# Editing a nanobody against a PaaI family thioesterase

The target is a PaaI family thioesterase from Chloroflexota: MLRGMERHERTAQARFLDVNPFHRLLGVELLEQSPGHARLRLPAREELRGGVAGSLHGGVLSALADVACLAALQGLFDGRGRPAGTAELNISYLRPALGASIIAEARVLKHGRTLAVVDVDITDPDGRLVAKSRVSYAFRPA

The starting nanobody, numbered sequentially along its chain, is: EVQLVESGGGLVQAGGSLRLSCVASGIDIGLGMMAWYRQPPGNERDWVATIEDDWTDYADSVKGRFTVSRDNAKNTLYLQMNSLEPEDTATYYCWDVWRVIWGQGTLVTVSS

Modelled complex:
Amino acid sequence: MLRGMERHERTAQARFLDVNPFHRLLGVELLEQSPGHARLRLPAREELRGGVAGSLHGGVLSALADVACLAALQGLFDGRGRPAGTAELNISYLRPALGASIIAEARVLKHGRTLAVVDVDITDPDGRLVAKSRVSYAFRPA
Amino acid sequence: EVQLVESGGGLVQAGGSLRLSCVASGIDIGLGMMAWYRQPPGNERDWVATIEDDWTDYADSVKGRFTVSRDNAKNTLYLQMNSLEPEDTATYYCWDVWRVIWGQGTLVTVSS
């Protein structure tokens, strides 16, 4: 829910999540975004559980890392190449996600001509690292 | 400089049709993801339709009535709106999703 936040700024930034049916299915919320950085929240829902001991499914965590990568890259596309999609996603699952939500924080490490590399930390509400991901995103020549 | 300019809005009776245009300069709309949004009076901007290459998608409220398309030779994005209803009254904006560039909007008013 975007009510109760800076309405104008959050509404404008959160709109990137509207255009993708999978982002809508996940229920991802944008907390913060600037070129090269994004922070997202994913509320835990029953449909997203199914990991160890009823935690959020590991596939959900990897999906969140991928969305966070896109959020961090938004606004950095400069027309030299077109988005071609995630080339590789590596993720280490370090702790079961048992809380009410998880937070993904993405930082662009490198924005090259054909490849961007994005680092993503996923934490629980207590700030403990739940998963760590590195995402490579590809661009095609224009 | 990158610019998106919408046009084609106006007053139309319920059941009527309008075609909106969004002319781009400084970017090639054929290489990106483009979207239409609308802002009803006193409300937030709502997603309407998206196009990337041959992929299109629509909000449930407009499926079957609205069609997004583009003409890459004219660098122009279109929204064909048929069977308009008073609830479609809004300012319509085109948006370059990845560059985060908005147009200035064009007003559509649908009277009953």

All structures and binding outcomes here are computed predictions, not laboratory measurements.

## V97Q

Which way does V97Q move binding? It is predicted to weaken it. Binder residue 97, in CDR3, keeps its backbone hydrogen bond to target Gln74 but loses contact with Val19 on a target helix. Polar glutamine probably suits that hydrophobic neighbour less well than valine.

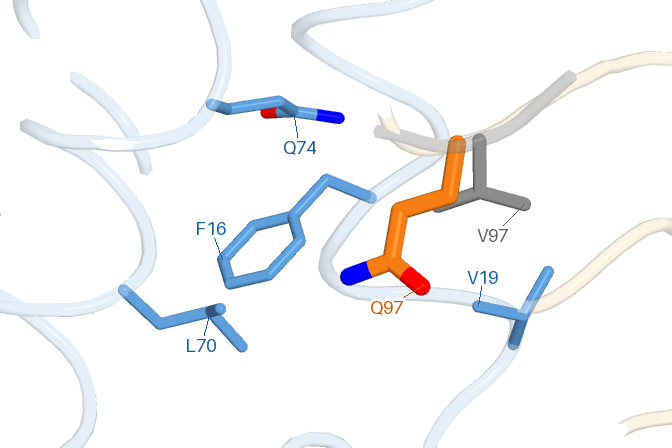
V97Q, with the old side chain gray, the new one orange, and target Phe16, Val19, Leu70 and Gln74 blue. The close-ups each come from a single predicted structure, whose polar contacts are dashed; only those that persist from model to model count as bonds in the text.

## I29F

What should we expect from I29F, compared with the best design so far? Binding is likely comparable, so the starting design stays. In CDR1, isoleucine has no lasting target contact, while phenylalanine reaches the target's terminal Ala142, apparently too little to matter.

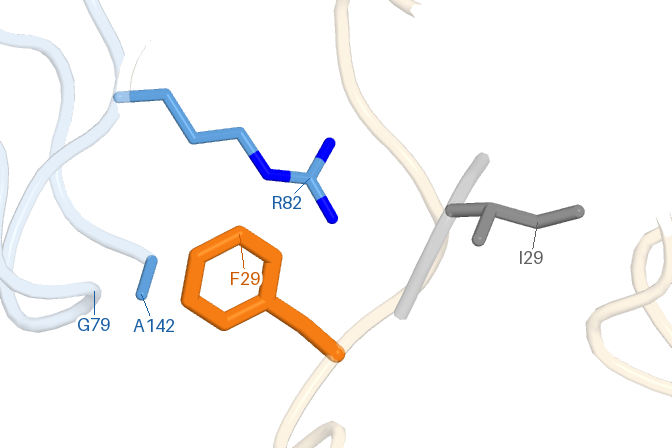
I29F near target Gly79, Arg82 and Ala142.

## D28S+I29F+G32I+E52D

Does D28S+I29F+G32I+E52D raise affinity, lower it or leave it alone? It raises predicted affinity, and all four edits carry forward.

Three previously idle CDR1 positions engage. Binder Ser28 hydrogen-bonds to the backbone of target Gly79, and binder Ile32 rests against target Pro83. The new phenylalanine lies across target Gly79, Gly81, Arg82 and Ala142, with a backbone hydrogen bond to Arg82. Binder Asp52, in CDR2, makes no steady contact. Since I29F alone changes little, the gain seems to need its companions.

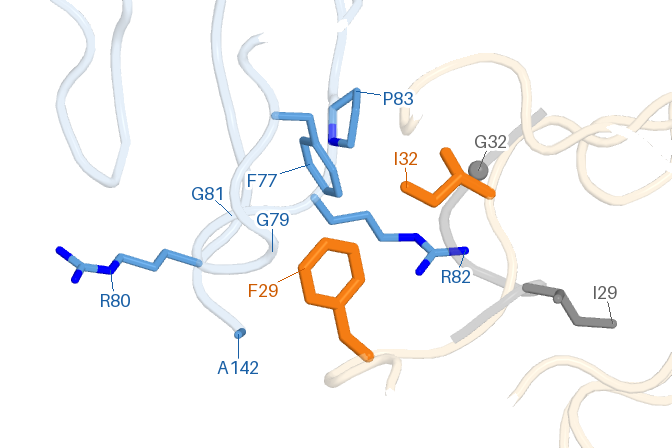
I29F and G32I beside target Gly79, Gly81, Arg82, Pro83 and Ala142.

## R99S

Does R99S favour or disfavour the complex? The prediction strongly disfavours it. Binder Arg99, in CDR3, only grazes target Phe77, yet with serine the nanobody cannot be reliably placed. So faint a contact does not explain the loss.

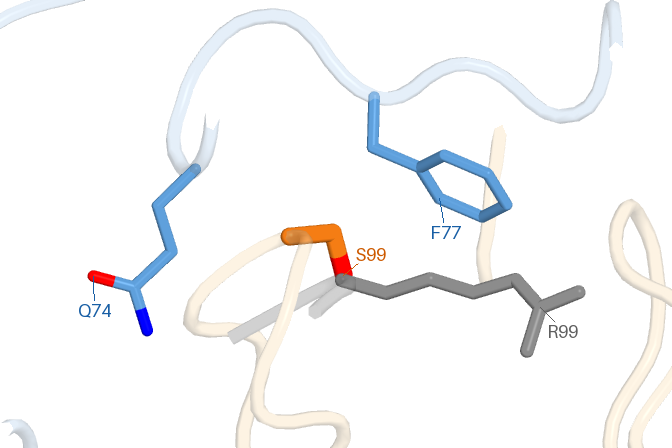
R99S near target Gln74 and Phe77.

## V97I

Should the V97I mutant bind better or worse than the best design so far? Worse, by prediction. Isoleucine keeps valine's contacts with target Phe16, Val19 and Gln74, but binder Trp95 loses touch with target Val19. With glutamine also faring worse, this position may have little room for a larger side chain.

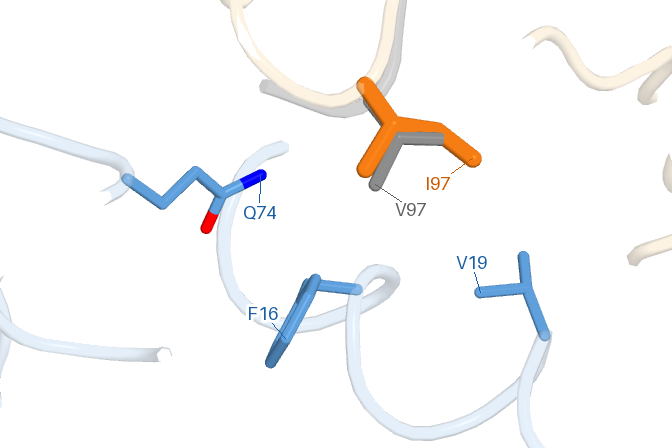
V97I among target Phe16, Val19 and Gln74.

## F29S+I32G+V100L

What does F29S+I32G+V100L do to the bound state? It greatly destabilises the modelled complex, and the nanobody shifts. Binder residues 29 and 32 leave the region around target Arg82 and Pro83, ending up near target Asp18 and Arg15. Binder residue 100, in CDR3, moves from target Gln13 and Gln74 to Pro83, and framework hydrogen bonds to the target helix break. Shrinking two hydrophobic CDR1 side chains together may remove an anchor.

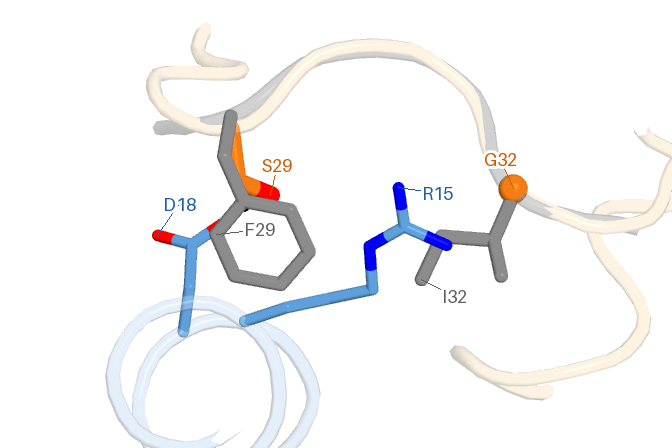
F29S and I32G with target Arg15 and Asp18.

## F29M+L31I+A35G+D57P

How does binding change with F29M+L31I+A35G+D57P? Predicted binding deteriorates sharply, with no trustworthy placement. Before the edits, binder Phe29 and Leu31 make backbone hydrogen bonds to target Arg82, and binder Ala35 brushes target Val19. Binder Asp57, in CDR2, forms a salt bridge with target Arg24, which proline cannot do. The blame cannot be assigned to one edit.

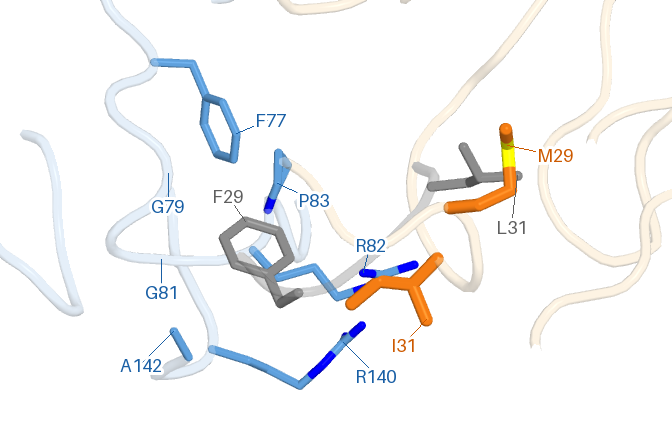
F29M and L31I, overlaid on the earlier pose, near target Gly81, Arg82, Pro83 and Ala142.

## F29I+T50V+D57S

How should F29I+T50V+D57S compare with the best design so far? Binding is likely much impaired. Binder residues 29 and 32 both lose their hold on the target, and binder Ser57 cannot replace the salt bridge to target Arg24. Binder Val50 meets target Val19 as threonine does, so the losses elsewhere are likelier causes.

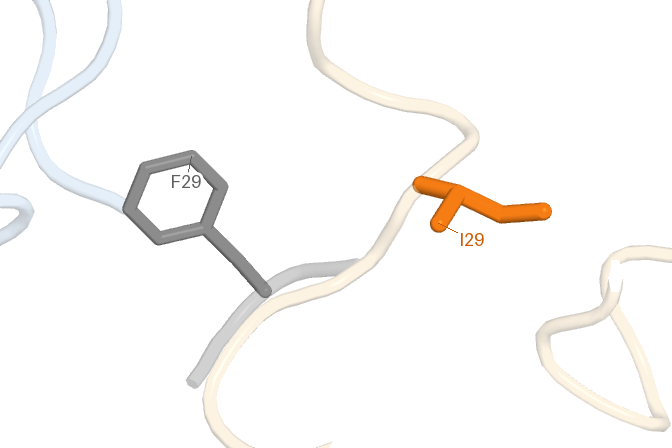
F29I, with no target residue close enough to draw.

## S28Y+L31M+W98D

Is S28Y+L31M+W98D affinity-enhancing, reducing or neutral? It is predicted to be strongly reducing, and no dependable pose emerges. Binder Trp98, in CDR3, sits against target Leu70, Gln74 and Pro83, a largely hydrophobic site where a small charged aspartate would plausibly be costly. However, the CDR1 edits also replace residues that hydrogen-bond to target Gly79 and Arg82.

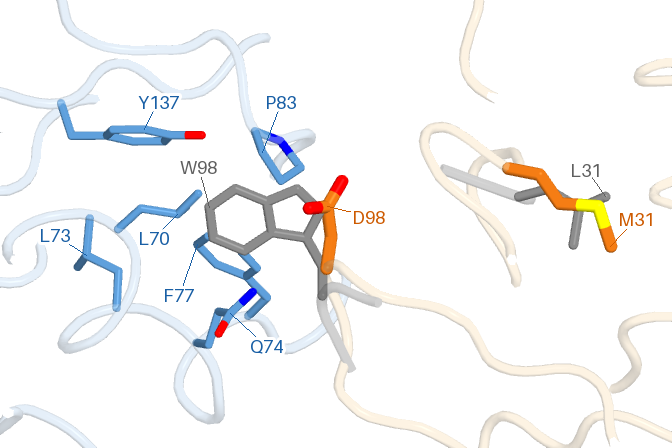
W98D and L31M with target Leu70, Gln74, Phe77 and Pro83.

## S28T+F29L+I32L+D52Q

Is complex formation helped or hindered by S28T+F29L+I32L+D52Q? It is hindered in the prediction. The three CDR1 edits look conservative, yet all three positions lose their contacts along the target stretch from Gly79 to Pro83. Binder residue 52 remains uninvolved. Similar chemistry apparently does not guarantee a similar fit.

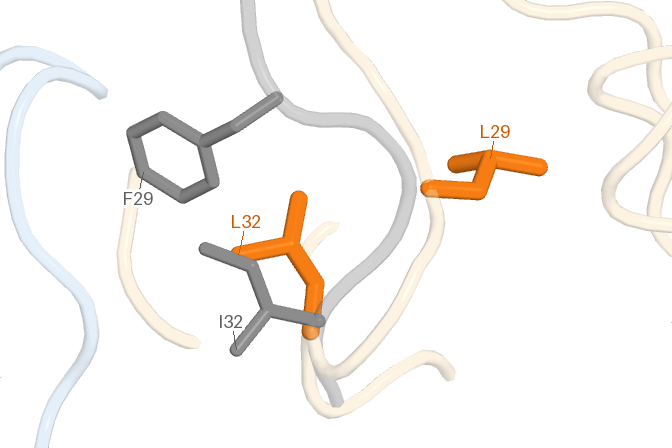
F29L and I32L, with no target residue within drawing range.

## S28T+F29G+I32L+M33A

Would the S28T+F29G+I32L+M33A mutant bind better or worse? It should bind about the same, by prediction, and is not adopted. Binder Gly29 retains the backbone hydrogen bond to target Arg82, while binder Leu32 spreads over target Phe77, Arg82 and Pro83. That may offset the missing ring and looser contacts elsewhere, including those of binder residues 28 and 33. The aromatic ring at 29 is thus dispensable in some settings.

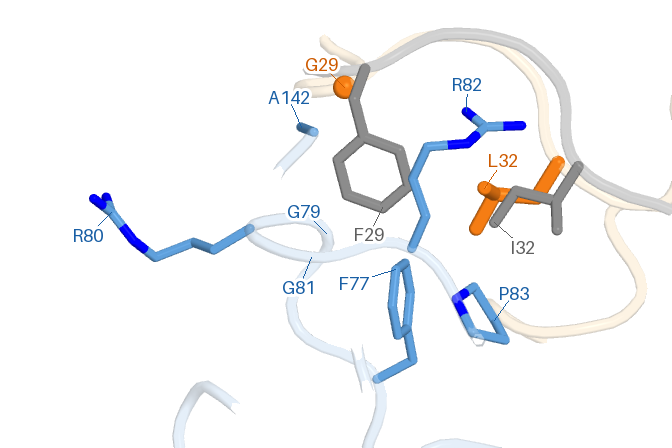
F29G and I32L beside target Phe77, Gly79, Arg82 and Pro83.

## M33F

How does M33F affect the bound state? It is predicted to stabilise it, and this mutant becomes the best design so far. Methionine at this CDR1 position only skims target Val19, whereas phenylalanine settles against it. The broad, rigid ring probably covers that hydrophobic spot better. The gain comes even though binder residues 29 and 31 lose their backbone hydrogen bonds to target Arg82.

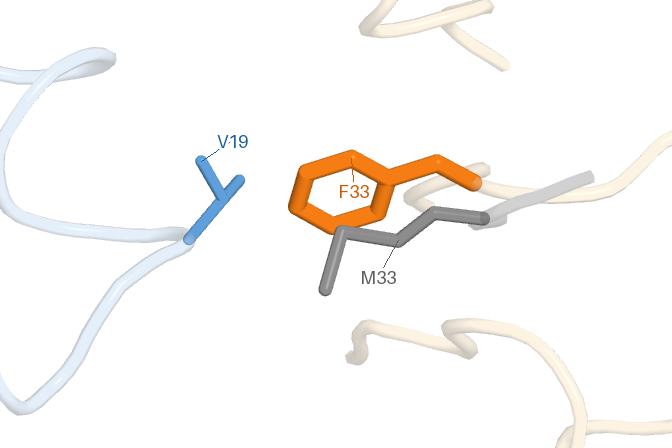
M33F next to target Val19.

## F29Y+F33L+D53S

In which direction does F29Y+F33L+D53S take binding? Downward, according to the model. Binder Tyr29 keeps target Arg82 and adds Ala142, but gives up Gly79, Gly81 and Pro83. Binder Leu33 makes no steady contact with target Val19, and binder Ser53, in CDR2, loses aspartate's salt bridge to target Arg82. Any of these could contribute.

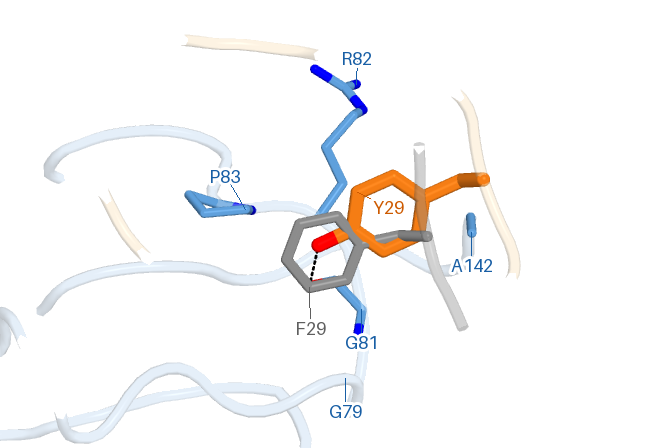
F29Y near target Gly79, Gly81, Arg82, Pro83 and Ala142.

## M34V+W98F+V100L

What is the outlook for M34V+W98F+V100L against the best design so far? Binding is likely improved, and all three edits are kept.

The edited residues themselves reveal little. Binder Phe98 preserves tryptophan's contacts with target Leu70, Phe77 and Pro83, and its backbone hydrogen bond to Gly75. Binder Leu100 meets target Gln74 as valine does, and binder residue 34, in CDR1, has no steady contact. Elsewhere, binder Ser28 gains hydrogen bonds to target Asp78, and framework Asn43 gains one to target His8. The combination may seat the whole nanobody better.

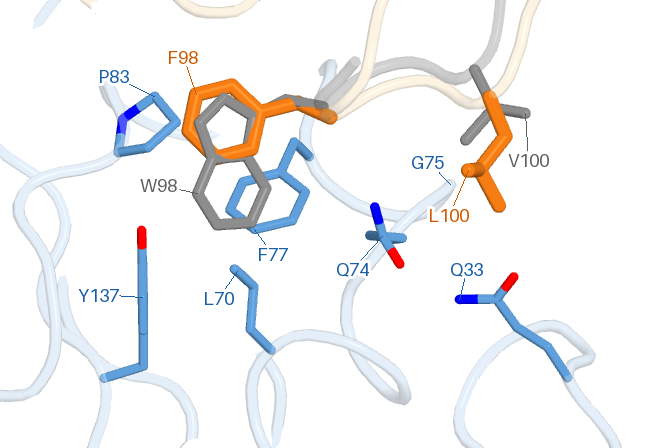
W98F and V100L among target Leu70, Gln74, Gly75, Phe77 and Pro83.

## I27H+V97G+L100I

Where does I27H+V97G+L100I leave affinity? Predicted affinity is reduced. Binder Gly97 keeps its backbone hydrogen bond to target Gln74 but has no side chain for target Val19. Binder Ile100 still meets target Gln74. In CDR1, residue 27 loses a faint touch on target Asp78, and binder Ser28 loses its bonds to that same residue. Both loops appear to suffer.

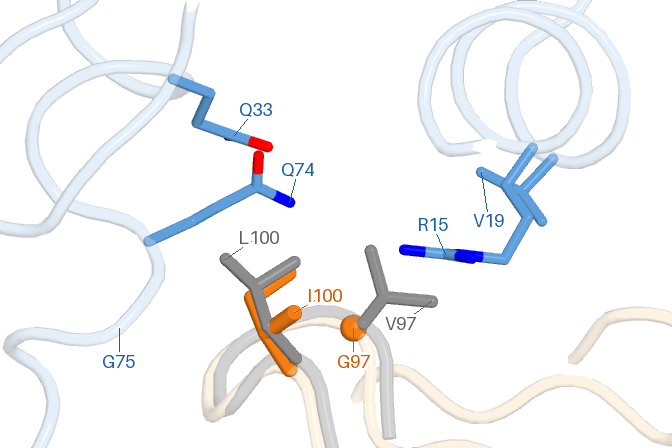
L100I and V97G with target Val19, Gln74 and Gly75.

## L100F

Is the complex favoured or disfavoured by L100F? It is disfavoured in the model. The ring adds target Gln33 and Gly75 to leucine's contact with Gln74, but binder Ser28 and Phe29 let go of target Asp78. Extra bulk in CDR3 may tilt the nanobody, so a local gain costs contacts elsewhere.

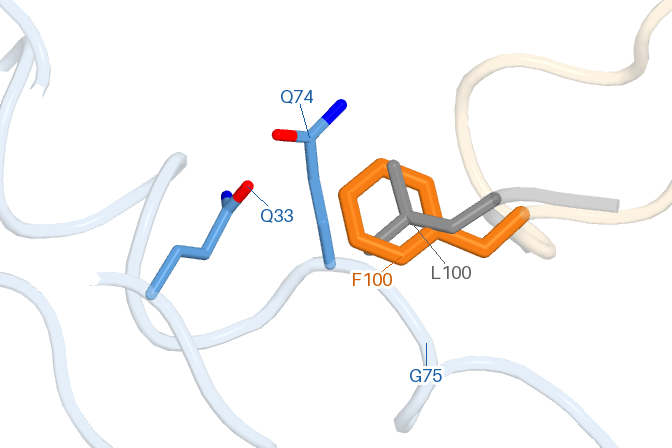
L100F beside target Gln33, Gln74 and Gly75.

## I27V+F29S+L100N

Should I27V+F29S+L100N bind more or less tightly than the best design so far? Far less tightly, the model predicts. Binder Ser29 makes a backbone hydrogen bond to target Arg82 but lacks the ring's contacts with target Phe77, Asp78 and Pro83. Binder residues 27 and 28 also lose target Asp78, while binder Asn100 still touches target Gln74. A loosened CDR1 is a plausible cause.

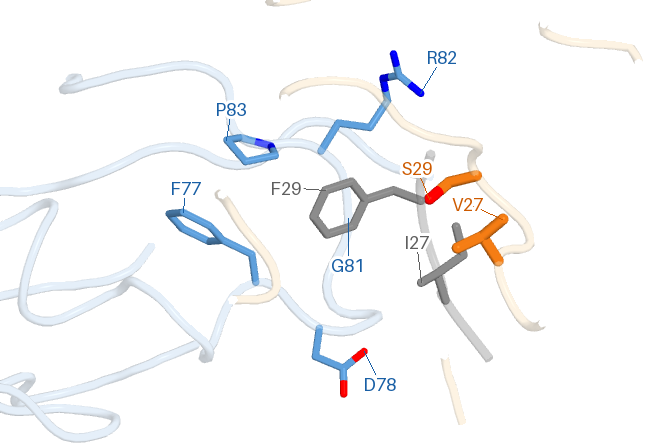
F29S and I27V near target Phe77, Asp78, Arg82 and Pro83.

## S28G+T50I+D53L

What becomes of the bound state with S28G+T50I+D53L? It is heavily destabilised in the prediction. Binder Gly28 loses serine's hydrogen bonds to target Asp78 and Gly79. Binder Leu53 cannot pair with target Arg82, and the salt bridge from binder Asp57 to target Arg24 goes too. Closer contact between binder Ile50 and target Val19 seems unable to repay these polar losses.

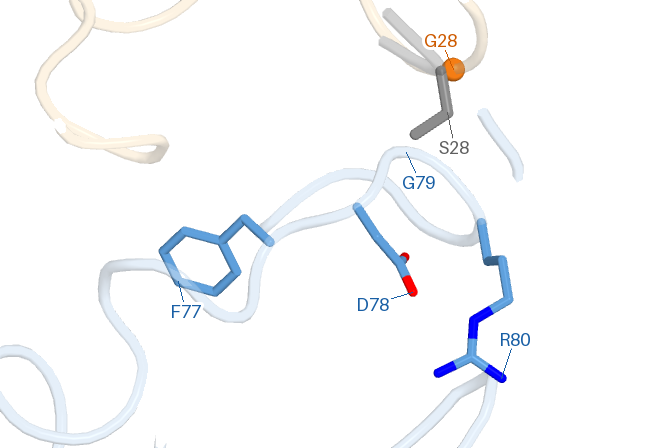
S28G beside target Phe77, Asp78, Gly79 and Arg80.

## What the target wants

The best design overall carries D28S+I29F+G32I+M33F+M34V+E52D+W98F+V100L. It is predicted to bind far better than the start, with a confidently modelled interface.

Its sequence is: EVQLVESGGGLVQAGGSLRLSCVASGISFGLIFVAWYRQPPGNERDWVATIDDDWTDYADSVKGRFTVSRDNAKNTLYLQMNSLEPEDTATYYCWDVFRLIWGQGTLVTVSS

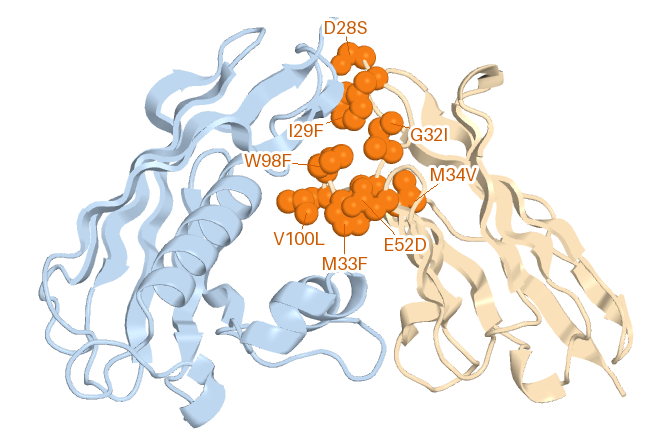
The final complex, with the target pale blue, the binder pale orange and the changed side chains as orange spheres.

The predictions favour hydrophobic cover for two target patches. At helical Val19, they favour the binder's Phe33 and compact Val97, alongside Trp95. Around target Leu70, Phe77 and Pro83, they favour an aromatic binder residue at 98, with Phe29 and Ile32 covering the adjoining surface toward target Arg82. Binder position 100 accommodates a medium aliphatic side chain against target Gln74.

Polar partners complete the modelled interface. Binder Ser28 hydrogen-bonds to target Asp78 and Gly79, and binder Arg99 pairs with target Asp78. Binder Asp53 and Asp57 meet target Arg82 and Arg24, while framework Tyr37, Trp47 and Trp102 lie along the helix bearing target Arg15 and Asp18.

The predictions argue against serine at binder position 99, larger side chains at 97 and phenylalanine at 100. More tentatively, since these edits come only in combinations, they discourage removing the aspartates at 53 and 57, placing a charge at 98, or shrinking 29 and 32 together.